Client: The target is the DUF2794 domain-containing protein from Rhodobacter capsulatus.

Target sequence: MTLQPPTPFPGPAPAPAQVTFDRRELGAILAVYGRMVAMAEARDYALSFGREAAVFAILRRTMESPLYRLEKRPALRNRQGIYALIGAEGQVLKRGHELAPLLRVIERKLIRAVE

Starting minibinder sequence: DDLIELMLDIVLFLMQLAIEYARERIDDPRDYEFIIKFRFEDGEWKAILEIRNLDTGEVEEAEINIDKLEELLEEYDGDFGFPVFQ

A model of the two together, with the target as the first chain:
């Protein structure tokens, strides 16, 4: 008798149906966010995860539009890159395949705000 | 560093709760978007879970008691994470 596999492939990933940030991505984002909070440049955040994208929004104050949105879209992996950094006016500040360069944009602006 | 790890564990846990909440009420969670909002108001952290139906646009909201969640997370050894993202 042969073992009967499940009809859909058994994935080891407990991935939700929605796009999410993994632990390493969230850790990197939260480190930058925490520095912004410590410098009184941000206060709140919102995290969304949907079918096509996950978004981490950094806010200065409750009820205000976000200062930054960090967006992950896996479908763009073979194009401009899965990550985008979007500014307060909806403009794309940087896009790419790696999260760290986008976070550095925030960090550089944060350093200049202190000076 | 310990604060960043605590916040990370809270976010991962809330993502798990959102998925489970939707699964209990919804046959197919792929039709939904989840939004977790954190606010610091009047000396307290508040968390709101919004569940948006992508087909209808309807939004349900649930308030998550962050104080209770912090107690639960403090009872976990730092060596045990929630199995939301393996």
């Amino acid at each position: 008798m042969t073992l009967q596999p499940p009809t859909p492939f058994p994935g080891p990933a407990p991935a939700p149906a929605q796009v999410t940030f993994d632990r390493r991505e969230l850790g990197a984002i939260l480190a930058v966010y925490g520095r912004m909070v410590a410098m009184a440049e941000a206060r709140d955040y919102a995290l969304s995860f949907g079918r096509e994208a996950a978004v981490f929004a950094i806010l200065r104050r409750t009820m205000e539009s976000p200062l930054y949105r960090l967006e992950k879209r896996p479908a763009l992996r073979n194009r401009q890159g899965i990550y985008a950094l979007i500014g307060a006016e909806g403009q794309v500040l940087k896009r790419g395949h790696e999260l760290a360069p986008l976070l550095r944009v925030i960090e550089r602006k944060l350093i200049r705000a202190v000076e | 560093d310990d604060l960043i790890e605590l916040m990370l564990d809270i976010v991962l846990f809330l993502m798990q709760l959102a998925i489970e909440y939707a699964r209990e009420r919804i046959d197919d969670p792929r039709d939904y978007e989840f939004i977790i909002k954190f606010r610091f108001e009047d000396g307290e952290w508040k968390a709101i879970l919004e569940i948006r139906n992508l087909d209808t646009g309807e939004v349900e909201e649930a308030e998550i008691n962050i104080d209770k969640l912090e107690e639960l997370l403090e009872e976990y050894d730092g060596d045990f994470g929630f199995p939301v993202f393996q």

Consultant: Every structure and outcome here is a computed prediction, with no lab measurement behind it.

Client: Does changing the binder's Leu3 to Trp weaken or strengthen its predicted grip?

Consultant: It strengthens the predicted grip, and this candidate becomes the running best. The contacts don't explain why. Neither side chain at this spot in the first helix touches the target steadily, and the binder's Met7 and Val11 lose their contact with target Tyr45.

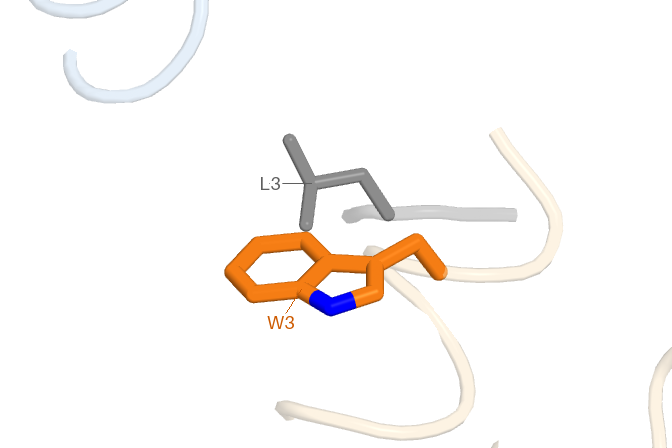
Leu3 to Trp, with the old side chain gray and the new one orange; target residues, blue in close-ups, are too distant to appear here. Each close-up shows one of several predicted models, with close polar atoms joined by dashes; only those that persist from model to model count as bonds in the text.

Client: Is predicted binding lost with Ile4 to Gln, Tyr21 to Leu and Ile51 to Arg together?

Consultant: Yes, predicted binding declines, so the running best stays. Gln4 rests against target Ala31 as isoleucine does, and binder positions 21 and 51 have no steady target contact before or after. Elsewhere, the binder's Ile19 and Arg23 come away from target Pro16 and Pro14. The substitutions may disturb the binder's own packing, but none can be singled out.

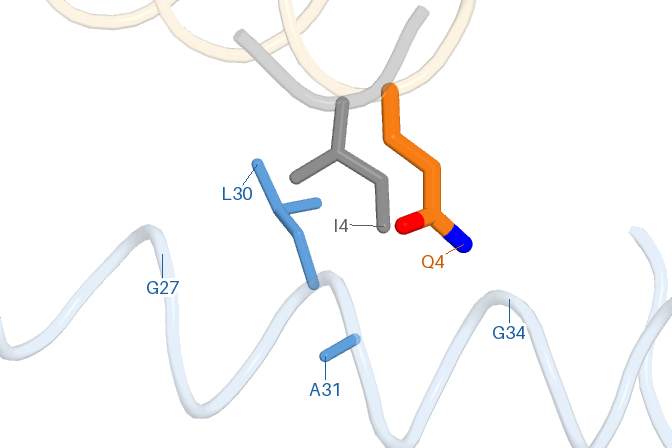
Ile4 to Gln, with target Gly27, Leu30, Ala31 and Gly34.

Client: So if I change Phe40 to Trp, does modelled binding go down?

Consultant: No, it holds steady in the model, and Phe40 stays. This residue in the first strand hydrogen-bonds to target Asp44 through its backbone, which tryptophan also does. The larger ring adds contact with target Arg43, to no evident benefit.

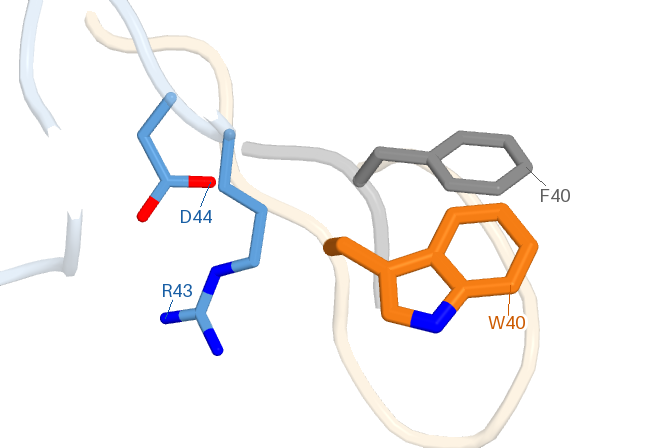
Phe40 to Trp, with target Arg43 and Asp44.

Client: Do Arg23 to Leu, Arg30 to His and Phe38 to Leu tend to improve or spoil predicted binding?

Consultant: They spoil it badly in the prediction and are dropped. The binder's Arg23 touches target Pro14 and hydrogen-bonds to the backbone of Ala15, and leucine does neither. His30, in a loop, keeps target Ala17 and adds contact with Arg51. Leu38 still touches target Tyr45, but loses the backbone hydrogen bond to it and the contact with Leu47. Binder residues 39 and 40 also let go of target Asp44, suggesting that this end of the strand loosens.

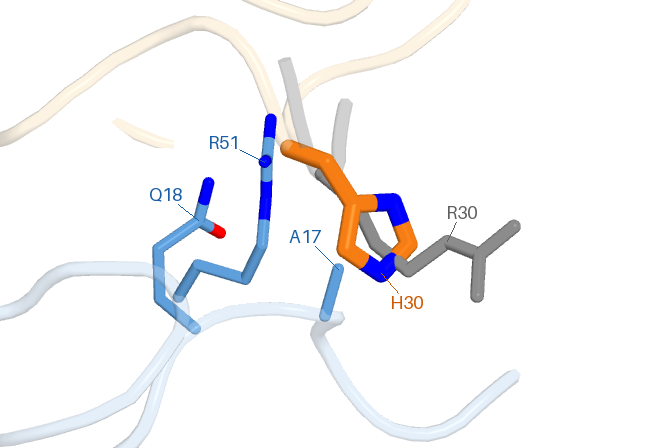
Arg30 to His, with target Ala17, Gln18 and Arg51.

Client: Does Glu61 to Pro weaken or strengthen the modelled grip?

Consultant: Neither, the modelled grip is essentially unchanged, and Glu61 stays. It sits in the third strand and only grazes target Met1, while proline has no steady contact. Proline often disrupts strands, but no cost is apparent here.

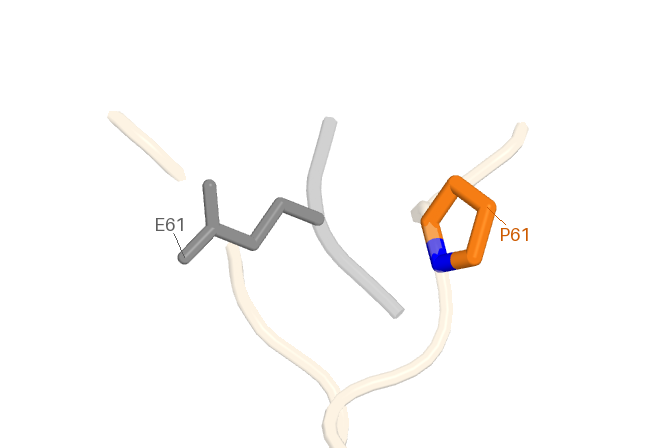
Glu61 to Pro, with no target residue near enough to show.

Client: Is binding predicted to suffer with Ile19 to Thr, Pro29 to Ala and Phe38 to Leu?

Consultant: Yes, predicted binding declines sharply, and the candidate is set aside. Thr19 gives up isoleucine's contact with target Pro16 and only brushes Phe49. Ala29 loses the backbone hydrogen bond to target Gln18. Leu38 loses both the backbone pairing with target Tyr45 and the packing against Tyr45 and Leu47, and the binder shifts position. Both candidates carrying Leu38 fare much worse, which casts suspicion on it without isolating it.

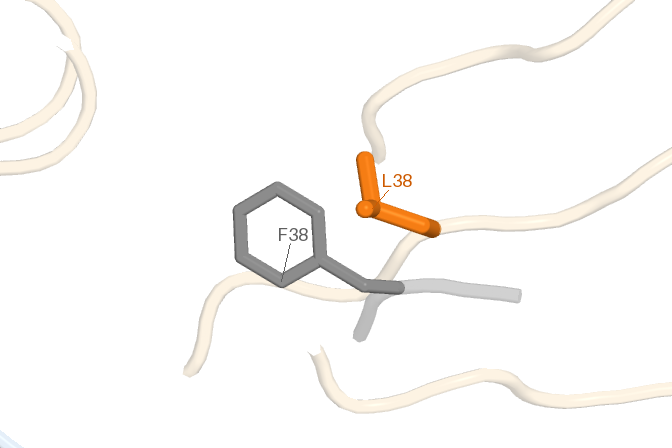
Phe38 to Leu, with the old binder laid onto the new pose and no target residue near enough to show.

Client: If I introduce Lys37 to Ile, does computed binding go down?

Consultant: No, computed binding goes up, and Ile37 joins Trp3 in the running best. Lysine only skims target Tyr45 and Ala46, and isoleucine skims those plus Thr62. The binder's Met7 and Val11 also regain target Tyr45. Side chains branched close to the backbone suit strands, so isoleucine may work by steadying the strand that pairs with the target.

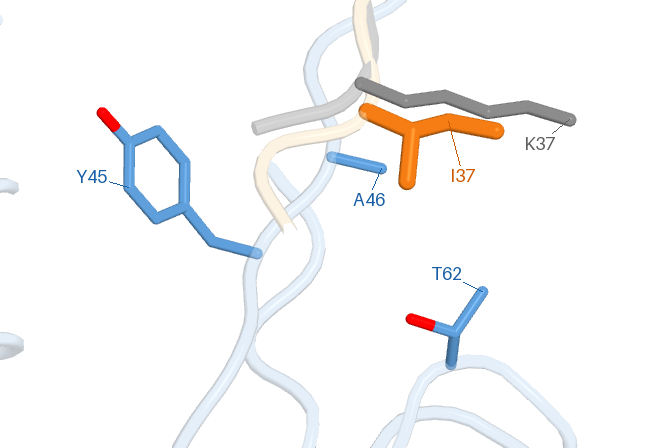
Lys37 to Ile, with target Tyr45, Ala46 and Thr62.

Client: Are Ile4 to Phe, Asp9 to Gln and Tyr32 to His expected to improve or spoil binding?

Consultant: They are expected to spoil it severely, so none is kept. Phe4 extends isoleucine's contact with target Leu30 to Gly27 and Ala31, and His32 retains the backbone hydrogen bond to target Gln18. Neutral Gln9, however, loses aspartate's salt bridge to target Arg23. That loss or the added bulk at position 4 could contribute, but the three effects can't be separated.

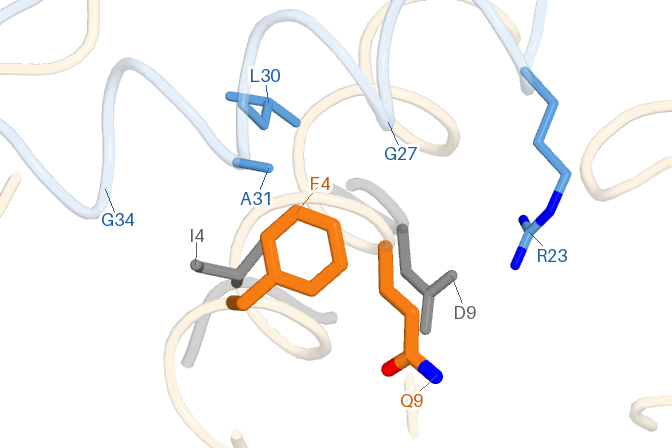
Ile4 to Phe and Asp9 to Gln, with target Arg23, Gly27, Leu30 and Ala31.

Client: Does Phe38 to Asn, on its own, loosen or tighten the predicted grip?

Consultant: It loosens the predicted grip, and Phe38 stays. Asparagine keeps the backbone hydrogen bond to target Tyr45 and still touches that residue, but the binder's Met7 loses target Tyr45 and its Arg39 loses target Thr62. A small polar amide is probably a poor replacement for an aromatic ring beside a tyrosine, which also fits the candidates with leucine here.

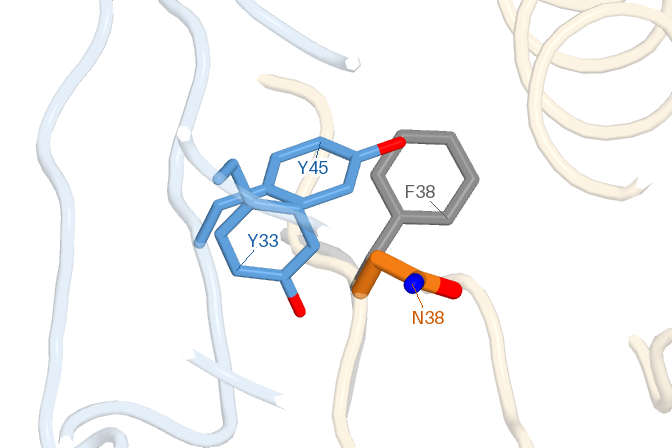
Phe38 to Asn, with target Tyr33 and Tyr45.

Client: Is modelled binding lost with Met15 to Tyr, Tyr32 to Asn and Phe34 to Leu?

Consultant: Yes, modelled binding declines steeply, and the running best stands. Met15, in the first helix, lies against target Thr20, Leu26, Leu47 and Phe49. Tyrosine loses both leucines and adds a hydrogen bond to target Gln18. Asn32 and Leu34 keep their backbone bonds to target Gln18 and Phe49, but Leu34 lacks the old ring's packing against Phe49. The binder shifts, and its Val11 leaves target Leu26 and Tyr45 for Leu47. Changing two partners of Phe49 at once may unseat the helix.

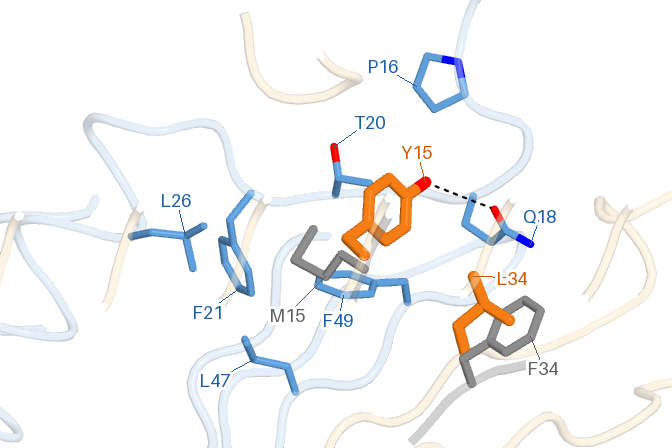
Met15 to Tyr and Phe34 to Leu, with target Gln18, Thr20, Leu26, Leu47 and Phe49.

Client: So if I combine Met7 to His, Val11 to Ile and Met15 to Tyr, does predicted binding go down?

Consultant: No, predicted binding goes up, and all three enter the running best. His7 keeps methionine's contact with target Tyr45, adds a hydrogen bond to it and reaches Leu30. Ile11 keeps target Tyr45 and trades Leu26 for Leu47 and Phe49. Tyr15 again holds target Thr20 and Phe49 but not the two leucines, so the larger Ile11 may cover some of what it leaves open. No single substitution earns the credit, but Tyr15 is evidently acceptable in this company, with the binder's Tyr32 and Phe34 intact.

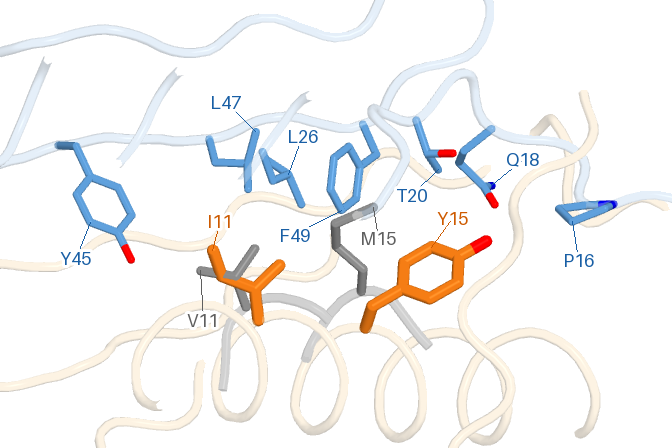
Met15 to Tyr and Val11 to Ile, with target Thr20, Leu26, Tyr45, Leu47 and Phe49.

Client: On this running best, does Phe40 to Trp improve or spoil computed binding?

Consultant: It seems to do neither in the prediction, so Phe40 remains. Phenylalanine now already lies against target Arg43. Tryptophan keeps that packing and the backbone hydrogen bond to target Asp44, loses the one to Arg43, and finds no new partner for its extra bulk.

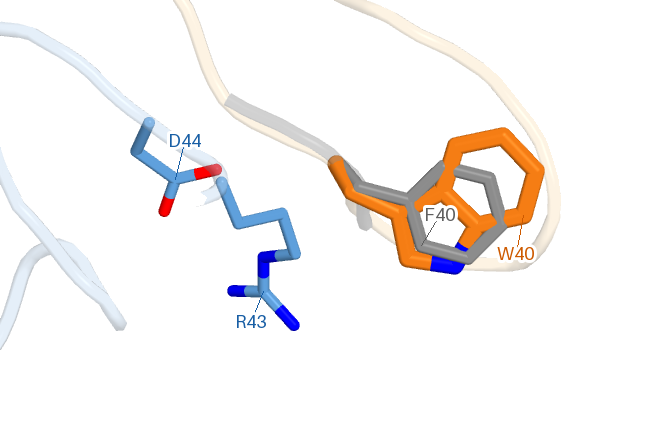
Phe40 to Trp, beside target Arg43 and Asp44.

Client: Does Leu12 to Phe weaken or strengthen the expected grip?

Consultant: Neither, the expected grip is about the same, and Leu12 stays. Leucine has no steady target contact at this stage, whereas phenylalanine reaches Asp22, Arg23 and Leu26 on the target. Meanwhile the binder's His7 loses target Leu30 and its Trp45 loses target Arg43, so gains and losses may cancel.

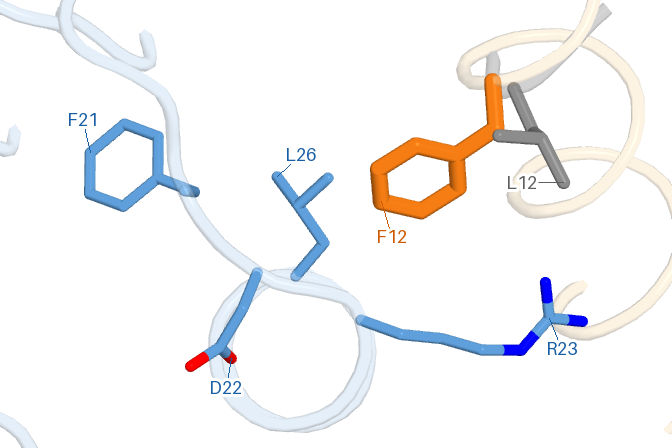
Leu12 to Phe, with target Phe21, Asp22, Arg23 and Leu26.

Client: Is predicted binding lost with Leu8 to Ile?

Consultant: No, it's preserved in the model, though the substitution isn't adopted. Leu8 nestles against Arg23, Leu26, Gly27 and Leu30 of the target's helix. Isoleucine, similar in size and just as nonpolar, keeps all but Gly27, which appears to be enough.

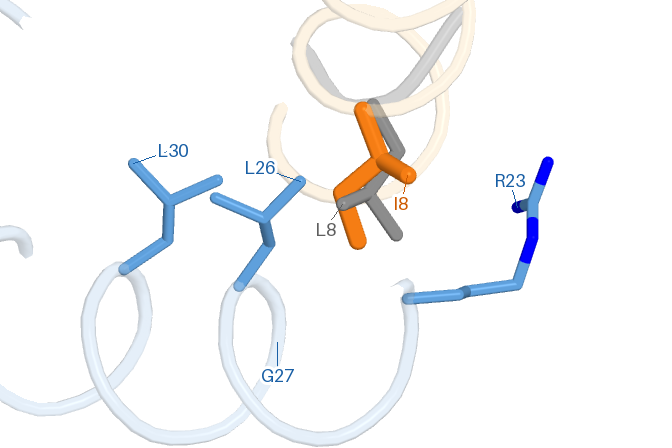
Leu8 to Ile, with target Arg23, Leu26, Gly27 and Leu30.

Client: If I introduce Asp31 to Tyr, does modelled binding drop?

Consultant: No, modelled binding holds steady, and the running best is unchanged. This loop aspartate forms a salt bridge with target Arg51, which tyrosine merely brushes. The bridge seems dispensable, perhaps because water competes for charges at the edge of an interface.

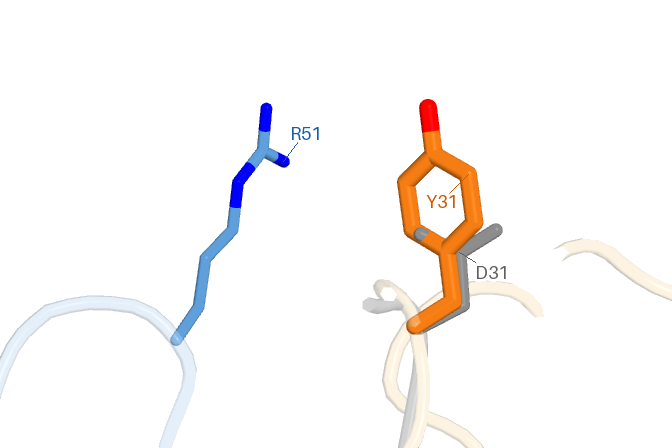
Asp31 to Tyr, with target Arg51.

Client: Does Tyr76 to Arg tend to help or harm predicted binding?

Consultant: It is predicted to do neither, and Tyr76 stays. Neither residue at this loop position holds a target contact, so the added charge presumably has little to act on.

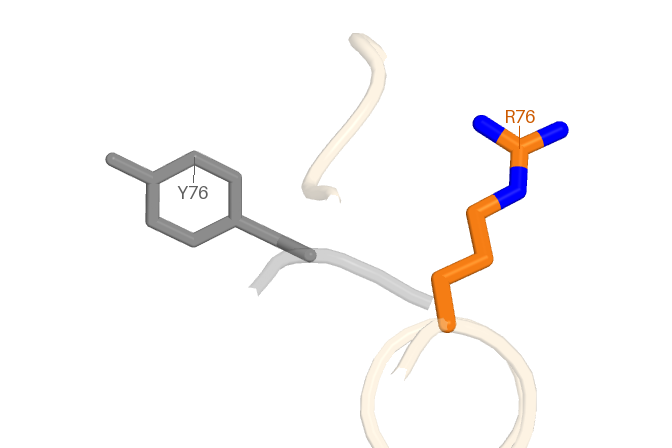
Tyr76 to Arg, with the old binder laid onto the new pose and no target residue close enough to draw.

Client: Do Leu8 to Val, Phe34 to Tyr and Phe40 to Trp weaken or strengthen the computed grip?

Consultant: They weaken the computed grip and are left out. The shorter Val8 keeps target Arg23 and Leu26 but loses Gly27 and Leu30. Tyr34 retains phenylalanine's contact with target Gln18 and backbone bond to Phe49, while Trp40 again loses the backbone bond to target Arg43. The binder shifts, and its Glu5 loses a salt bridge to target Arg23. Since Trp40 alone makes little difference, Val8, Tyr34 or the combination is the likelier cause.

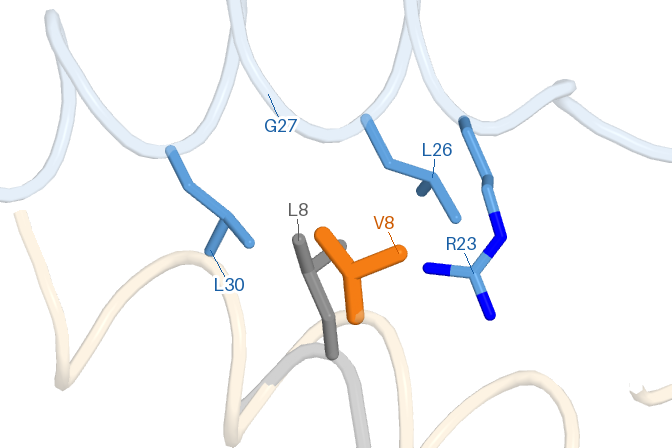
Leu8 to Val, with target Arg23, Leu26, Gly27 and Leu30.

Client: Is binding expected to decline with Asp79 to Ile?

Consultant: No, it's expected to be preserved, and Asp79 stays. This loop position has no lasting target contact with either side chain. The salt bridge from binder Asp9 to target Arg23 disappears without clear cost, so its loss alone probably doesn't explain the earlier result with Gln9.

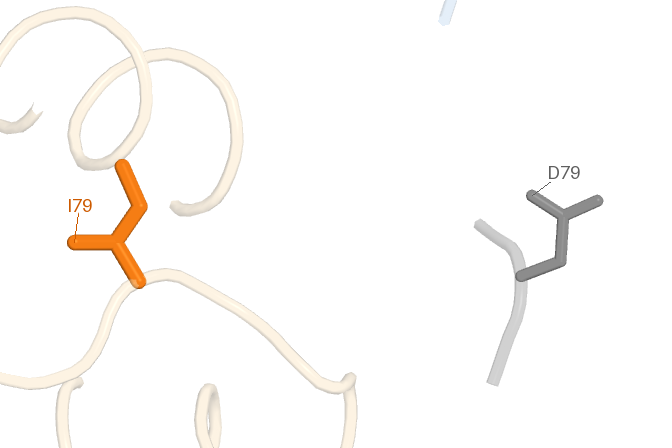
Asp79 to Ile, with the old binder laid onto the new pose and no target residue within drawing range.

Client: Which design is best overall?

Consultant: The one carrying Leu3 to Trp, Met7 to His, Val11 to Ile, Met15 to Tyr and Lys37 to Ile. Its predicted binding is far better than the starting design's, and its interface is modelled with confidence.

Final sequence: DDWIELHLDIILFLYQLAIEYARERIDDPRDYEFIIIFRFEDGEWKAILEIRNLDTGEVEEAEINIDKLEELLEEYDGDFGFPVFQ

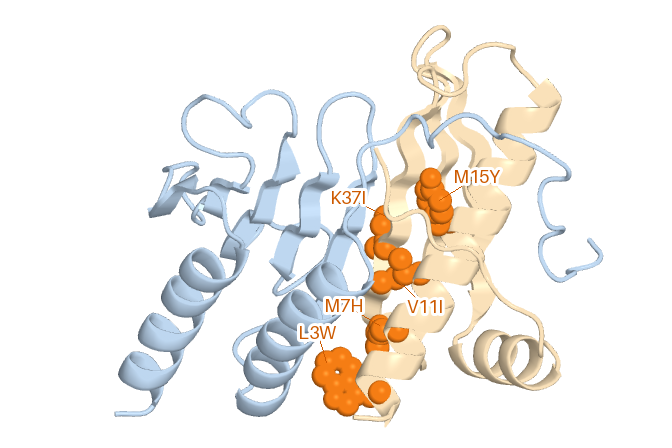
The whole final complex, with the target pale blue, the binder pale orange and the side chains that differ from the start as orange spheres.

Client: What does this target want from a binder?

Consultant: The predictions favor a strand and a helix working together. The backbones of binder Phe34, Ile36 and Phe38 pair with target Phe49, Leu47 and Tyr45, flanked by backbone hydrogen bonds from binder positions 32 and 40. Phenylalanine is favored at 38, and isoleucine over lysine at 37.

On the helix, they favor a largely nonpolar face. Binder Trp3, Ile4 and Leu8 cover the target's helix around Leu30, with Trp3 also reaching target Tyr33 and Gly34 in the final complex. His7, Ile11 and Tyr15 are favored as a set, supplying a hydrogen bond to target Tyr45 and packing over Leu47 and Phe49. Acidic binder residues 5 and 9 face target Arg23, though the bridge from 9 appears expendable.

The predictions argue against a small polar residue at binder position 38. Less certainly, because other substitutions come with them, they disfavor leucine there, replacing Phe34 and shrinking Leu8 to valine. Larger rings at 12 and 40 bring no predicted gain, nor do the substitutions tried at 31, 61, 76 and 79.